# Reading a nanobody interface on ketohydroxyglutarate aldolase

The surface this nanobody covers on ketohydroxyglutarate aldolase from Actinophytocola sp. is built around a short helix and a neighbouring strand. In the starting design, the nanobody also reaches a second helix and the target's N-terminal segment.

Target sequence, possibly a single domain of the protein: MVGQDWSRLPDQSRRSGVEHVLVSVADEALAEMSAVVDALRRAGLAVTEVLPSVGVVTGTVDSDTMPSLSAVPGVLAVEPDRGIQLPPPDSPVQ

Starting nanobody: QVQLVESGGGLVQAGGSLRLSCAASGRTSSIYSMGWFRQAPGKERDIVAAILWAGGHTYYADSVKGRFTISRDNAKNTVYLQMNSLKPEDTAVYYCNASLRDPRTGRYTASWGQGTQVTVSS

Predicted starting complex, target first:
Amino acid sequence: MVGQDWSRLPDQSRRSGVEHVLVSVADEALAEMSAVVDALRRAGLAVTEVLPSVGVVTGTVDSDTMPSLSAVPGVLAVEPDRGIQLPPPDSPVQ
Amino acid sequence: QVQLVESGGGLVQAGGSLRLSCAASGRTSSIYSMGWFRQAPGKERDIVAAILWAGGHTYYADSVKGRFTISRDNAKNTVYLQMNSLKPEDTAVYYCNASLRDPRTGRYTASWGQGTQVTVSS
């Protein structure tokens, strides 16, 4: 594969754009976390943060490329990093 | 939650042909794309070809363009890789892959086959 064309499948919902993503690494691949991160970069992920204790990599990727990140060896899942919407505070704690 | 079963690997002389098949079962409605990857000894697993399940757009690695053809039969949930003009450098374990999408969350996961050996003798 020359360039990054192999990692760009047509996106049925978008033609271009940047997606913020959360990548989950499979438990059996945690010992090889650096190799998984390197492969994610080669697949087009601009890494923002690596959280090795929980097996998570965050970053940005072209929206057409996002599905192909799931095919990187050691990756369990790729999902939009939309942030966690906390429920409204209705408890008097802390 | 998709199972993939590959078939069609084997030993072939250089210049020969093989056809790989990969049948998907389980929650096949989640399939976004299917494809083939290969891994030679001491090398990383690399993409060979992929096809989008809707629309049918294809992708090929440069090293196989013009020699390999990916195709699908959506009714059988099966993808094929026709490999022509085989070279010794095509020797590898070939893995079927499916990219699965959850429409509620946009989450992509992958399913992999067990792999099938292709050996091309010179």

Numbering is sequential along each chain and follows no antibody scheme. At the outset, binder Y32 in CDR1, Y108 and A110 in CDR3, and framework residues F37 and W112 cover the short helix at target M66, P67, S70 and A71. Binder residues 107 to 109 follow the strand at target A77 to E79. CDR2 lies against the N-terminal segment, and binder E44 forms a salt bridge with target R42.

All structures and outcomes here are computed rather than measured, by comparing how predicted interfaces score. Each candidate is made from the current lead, the best design up to that point, and judged against it.

## 1. Y59W

What happens when Y59W enlarges an aromatic side chain in CDR2?

Prediction: The candidate scores below the starting design. Binder Y59 rests on target D5 and L9, whereas the tryptophan variant cannot be placed reliably. The larger ring may fit poorly there.

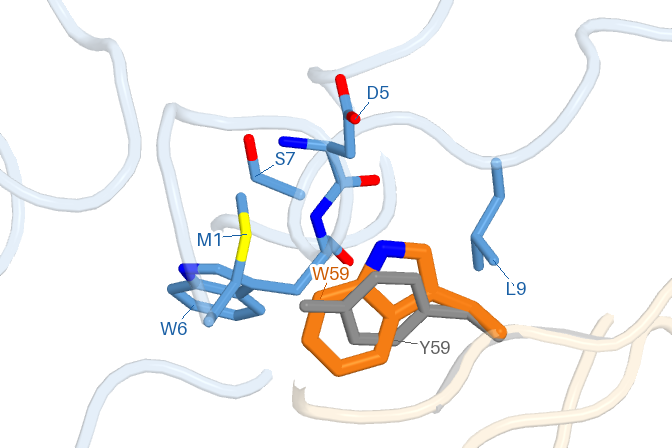
Y59W near target D5, W6 and L9, with the old side chain in gray, the new one in orange and target residues in blue. Here and below, any dashes link polar atoms that lie close in one sampled model; the text counts only contacts that most of the models share.

## 2. G106D+Y108D

How does CDR3 respond to the two acidic groups of G106D+Y108D?

Prediction: The modelled interface deteriorates. Binder G106 only grazes the target, but Y108 lies against target M66 and P67 and makes a backbone-to-backbone hydrogen bond with V78. The variant has no dependable pose. Putting charge on a nonpolar patch could be costly, as could losing glycine's flexibility, and the two effects cannot be separated.

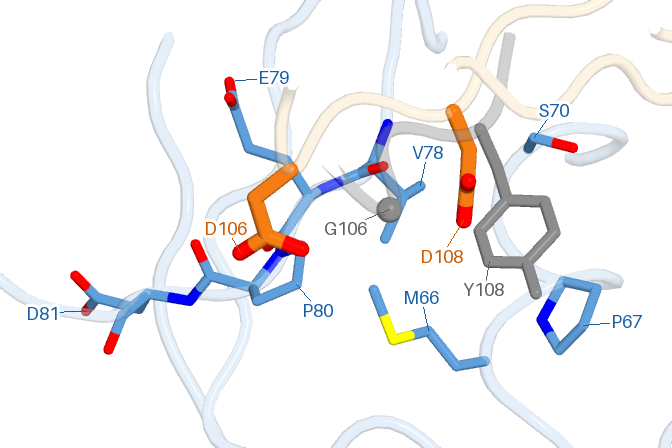
G106D+Y108D beside target M66, P67 and V78 to D81.

## 3. A110H

What does A110H, an imidazole in place of a small CDR3 side chain, do?

Prediction: This edit is expected to hurt. Binder A110 sits against S70 on the target helix, and with histidine the binder's placement becomes uncertain. Space at this spot may be limited.

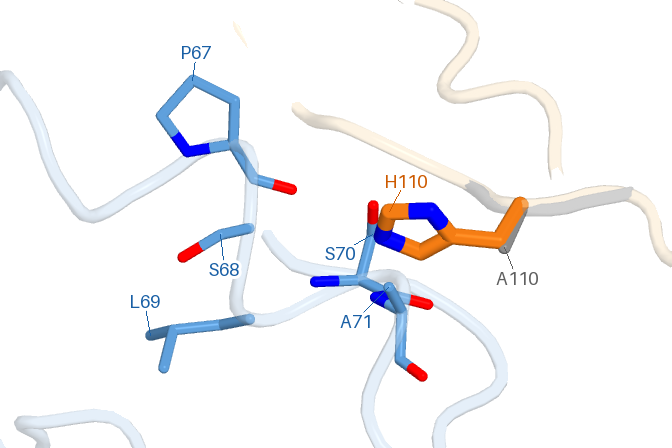
A110H beside target residues P67 to A71.

## 4. Y59K+Y108W

How does Y59K+Y108W fare, with a positive charge in CDR2 and a larger ring in CDR3?

Prediction: It underperforms in silico. The original tyrosines contact target D5 and L9 from position 59, and M66, P67 and V78 from position 108. No trustworthy arrangement emerges for their replacements, and either edit could be responsible.

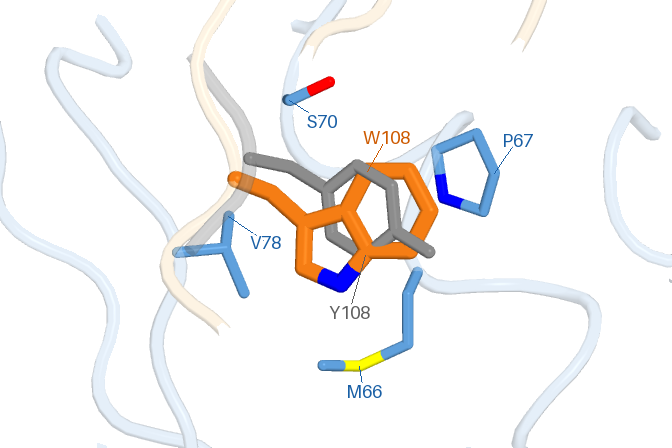
Y108W with target M66, P67, S70 and V78.

## 5. L52D

What follows when L52D turns a hydrophobic CDR2 residue acidic?

Prediction: The modelled interface improves, and the candidate becomes the current lead. Binder L52 leans on target L9 and P10, while D52 has no lasting partner and the binder shifts. The gain may come from that repositioning, since no contact of the aspartate explains it.

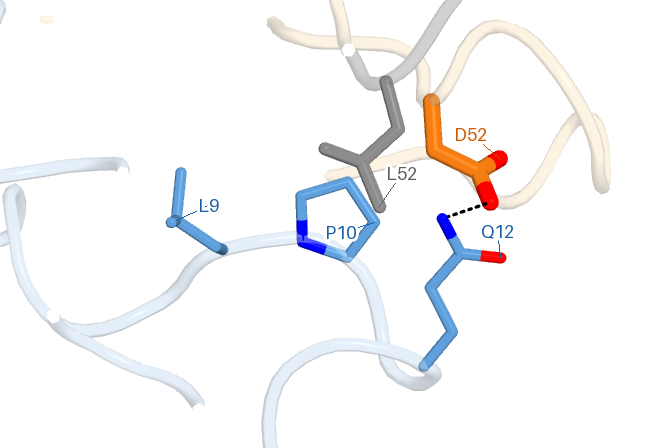
L52D near target L9, P10 and Q12.

## 6. D52R

What if D52R reverses the charge at the same position?

Prediction: The candidate scores far below the current lead. Binder D52 has no stable contact to lose, yet arginine leaves the complex without a reliable pose. Its length or positive charge may disturb the arrangement that aspartate allows.

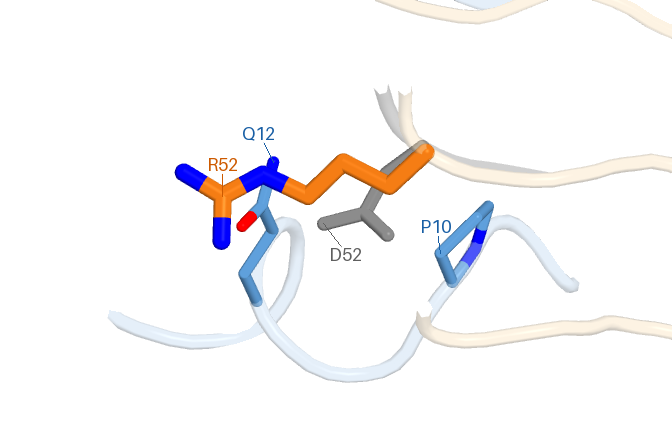
D52R near target P10 and Q12.

## 7. Y59F

Does removing a CDR2 hydroxyl with Y59F matter?

Prediction: The score is essentially unchanged, so the edit is not kept. In the current lead, binder Y59 rests against target R8, while F59 meets Q4, D5 and W6 instead. Neither the hydroxyl nor that particular contact appears essential.

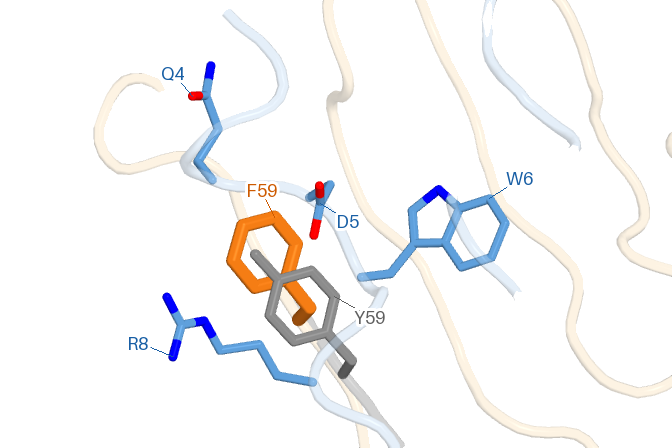
Y59F with target Q4, D5, W6 and R8.

## 8. R107N

What is the effect of R107N, which puts a short neutral amide into CDR3?

Prediction: The modelled interface deteriorates sharply. Binder R107 lies across A77 and E79 on the target strand, and the asparagine variant finds no convincing placement. Arginine plausibly supplies both the reach to cover the strand and a charge that complements E79.

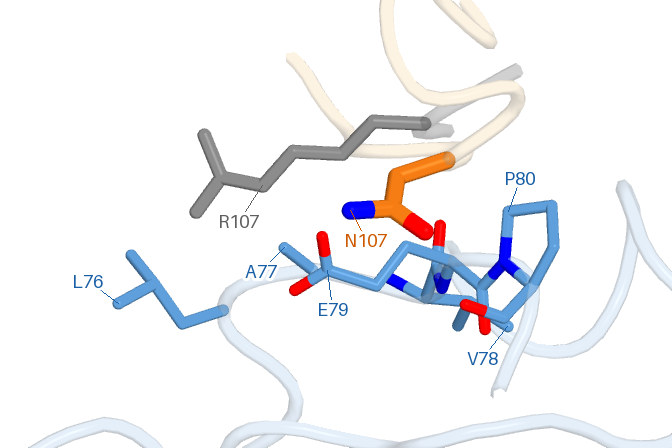
R107N beside target residues L76 to P80.

## 9. Y32W+Y59N

How does Y32W+Y59N compare, enlarging a ring in CDR1 while removing one from CDR2?

Prediction: It is superior by the score, and both edits enter the current lead. Binder W32 sits on target P67, as Y32 does before it. N59 gives up the tyrosine's contact with target R8, and the binder moves. A broader ring may cover proline better, but neither edit is tested alone.

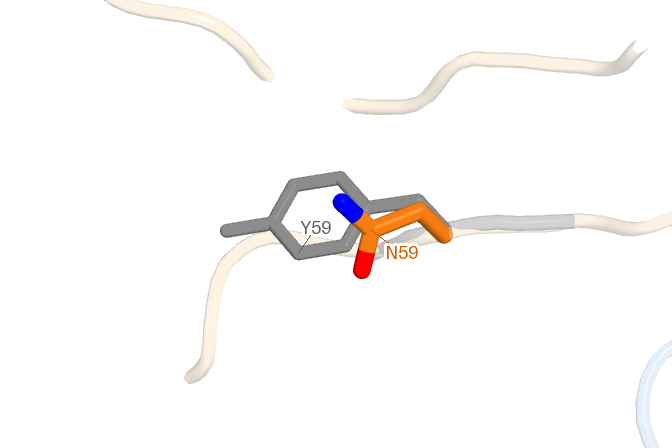
Y59N, with no target residue close enough to be drawn.

## 10. S99I

What comes of S99I, which trades a CDR3 hydroxyl for a branched hydrocarbon?

Prediction: The candidate outperforms the current lead in silico and replaces it. Binder S99 hydrogen-bonds to the backbone of target P67, whereas I99 presses against that proline. The pose adjusts, and binder A110 loses its contact with target S70. Nonpolar coverage of P67 seems to outweigh both losses.

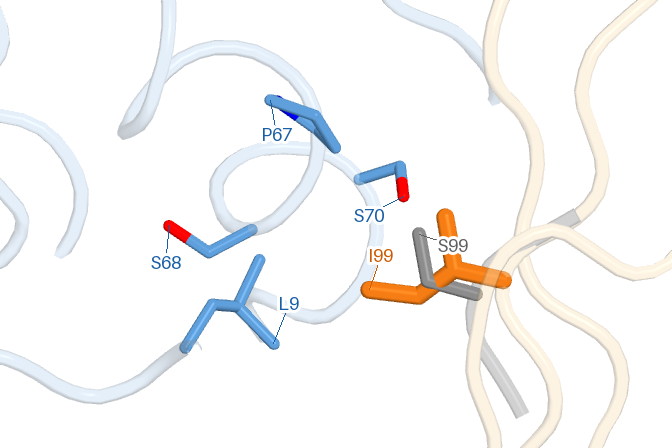
S99I with target L9, P67, S68 and S70.

## 11. T105F+Y108H

How do the two new CDR3 rings of T105F+Y108H affect the interface?

Prediction: The pair is expected to hurt greatly. Binder T105 hydrogen-bonds through its backbone to target R82, and Y108 covers target M66 and P67 while pairing with V78. The variant cannot be positioned with confidence. Phenylalanine might distort the loop, or the smaller, more polar histidine might cover the helix poorly.

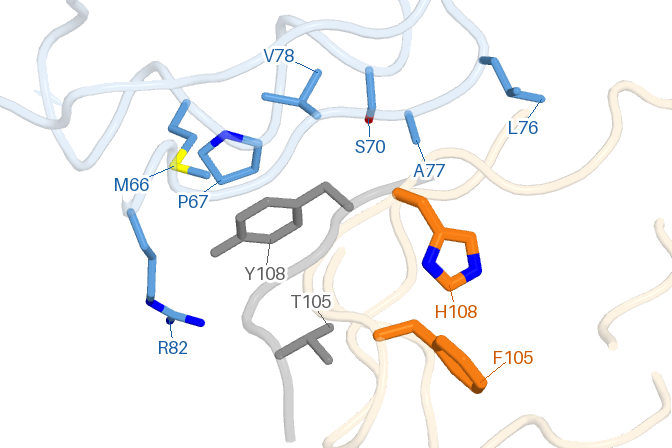
T105F+Y108H near target M66, P67, V78 and R82.

## 12. H57G

What happens when H57G removes a CDR2 side chain?

Prediction: The candidate scores about level with the current lead, which stays. Although binder H57 touches target P10 in the starting design, neither histidine nor glycine now holds a steady contact, so there is probably little to lose.

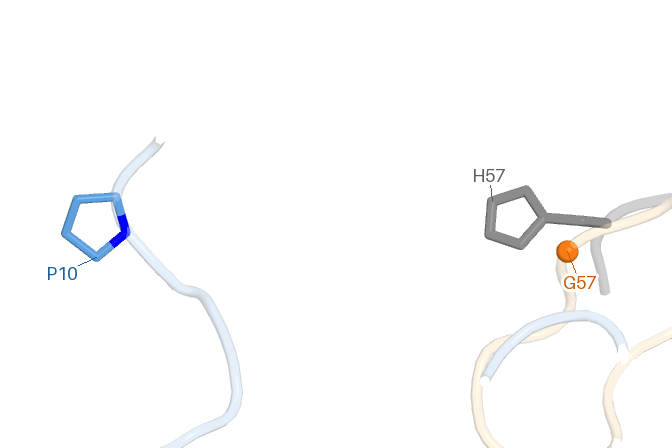
H57G near target P10.

## 13. Y108W

How does Y108W perform as a single edit in CDR3?

Prediction: It is inferior by the score. Binder W108 retains the contacts with target M66 and P67 and the backbone hydrogen bond to V78. It also presses on V78, and the binder shifts. Accommodating the larger ring may cost more than the added contact returns.

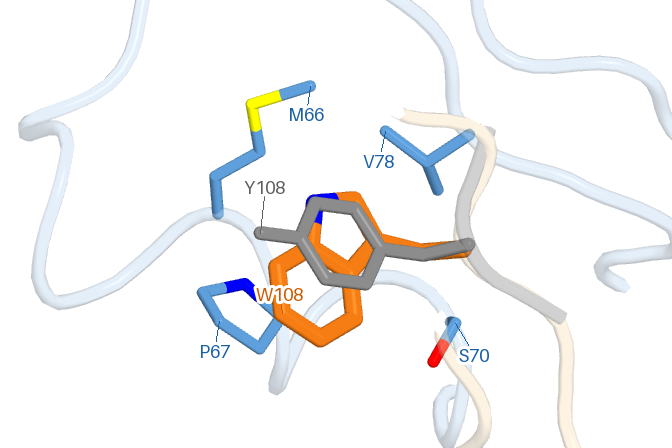
Y108W among target M66, P67, S70 and V78.

## 14. N59R

What does a long, positive side chain contribute to CDR2 in N59R?

Prediction: The modelled interface is about as good as before, and N59 stays. Neither residue engages the target consistently, which suggests that the added charge finds no useful partner.

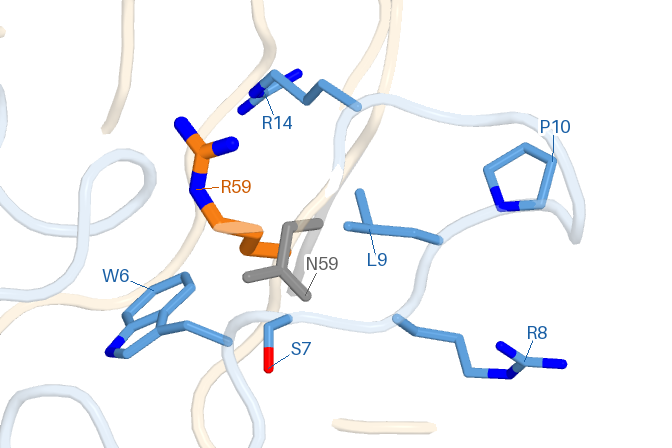
N59R near target W6 to P10 and R14.

## 15. T58V

How does T58V fare, keeping a CDR2 side chain's shape but removing its polarity?

Prediction: It makes no appreciable difference in silico and is not carried forward. Binder position 58 lacks a persistent target contact with either residue, so the hydroxyl seems to matter little to the interface.

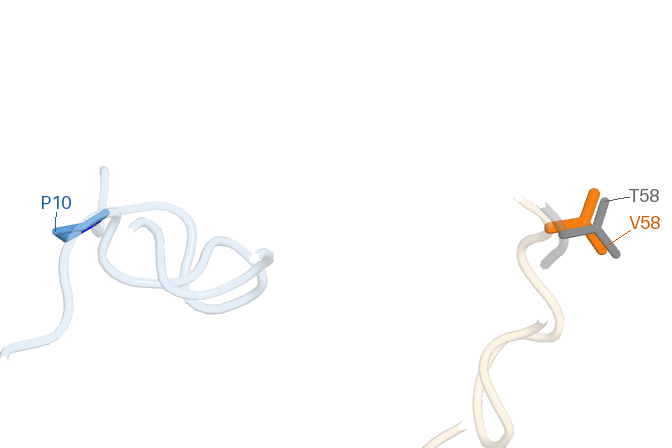
T58V near target P10.

## 16. Y108P

What results when Y108P constrains the CDR3 backbone?

Prediction: The candidate underperforms by a wide margin, and its pose is unresolved. Proline lacks the aromatic ring that covers target M66 and P67. It also has no backbone NH to donate, which could disrupt the pairing with target V78.

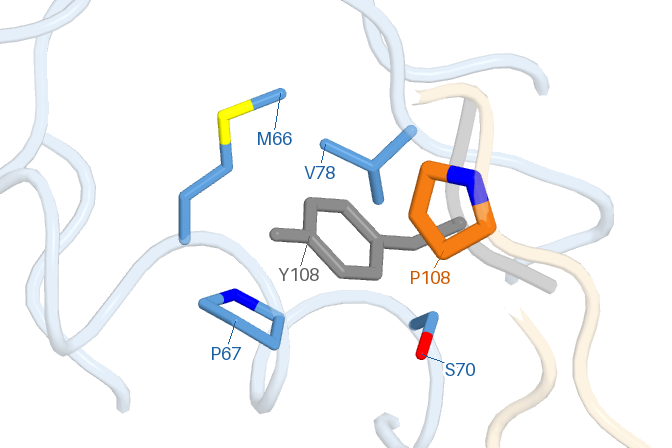
Y108P beside target M66, P67, S70 and V78.

## 17. N59G

What changes if N59G leaves this CDR2 position without a side chain?

Prediction: The score hardly moves, and the current lead stands. Binder N59 has no regular partner, and G59 only brushes target P10. The amide itself appears dispensable.

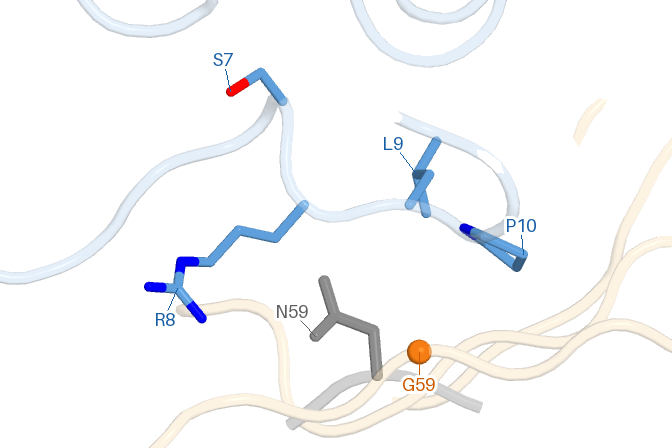
N59G near target S7 to P10.

## 18. D52N+N59Y

How does D52N+N59Y do, neutralizing one CDR2 residue and restoring the original tyrosine at another?

Prediction: It scores below the current lead. Where D52 and N59 have no steady partners, N52 grazes target L9, and Y59 lies on target D5 and W6 with a hydrogen bond to the W6 backbone. Binder F37 also gains contact with W6. These added contacts do not explain the decline, and neither edit can be singled out.

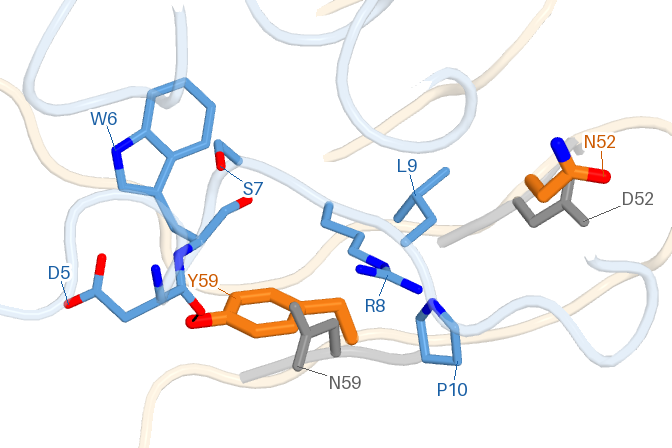
D52N+N59Y with target residues D5 to P10.

## The resulting design

The best design overall is candidate 10, which carries Y32W+L52D+Y59N+S99I. It scores far above the start, and its interface is predicted with moderate confidence.

Final nanobody: QVQLVESGGGLVQAGGSLRLSCAASGRTSSIWSMGWFRQAPGKERDIVAAIDWAGGHTNYADSVKGRFTISRDNAKNTVYLQMNSLKPEDTAVYYCNAILRDPRTGRYTASWGQGTQVTVSS

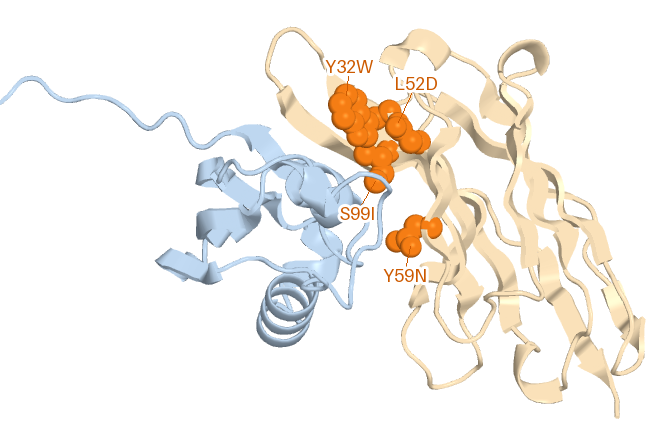
The whole final complex, with the target in pale blue, the binder in pale orange and side chains that differ from the start as orange spheres.

## What this target wants from a binder

The predictions favor nonpolar coverage of the short helix: binder W32 and I99 on target P67, Y108 on M66 and P67, and W112 on A71. Isoleucine is preferred to serine at 99, while the support for tryptophan at 32 comes only from a paired edit.

Along the strand, they favor a long, positive R107 over target A77 and E79, and a tyrosine at 108 whose backbone pairs with target V78. Binder T109 on target A77, the T105 backbone bond to target R82 and the E44 salt bridge to target R42 complete the modelled interface, though none is tested alone.

In CDR2, the predictions prefer aspartate to leucine or arginine at 52, despite its lack of a steady contact. Positions 57 to 59 tolerate several substitutions, and extra contact with the target's N-terminal segment brings no evident reward.

The changes to avoid, going by the predictions, are replacing Y108, shortening R107 to asparagine and placing arginine at 52. In the starting design, the bulkier histidine at 110 and tryptophan at 59 are also expected to hurt.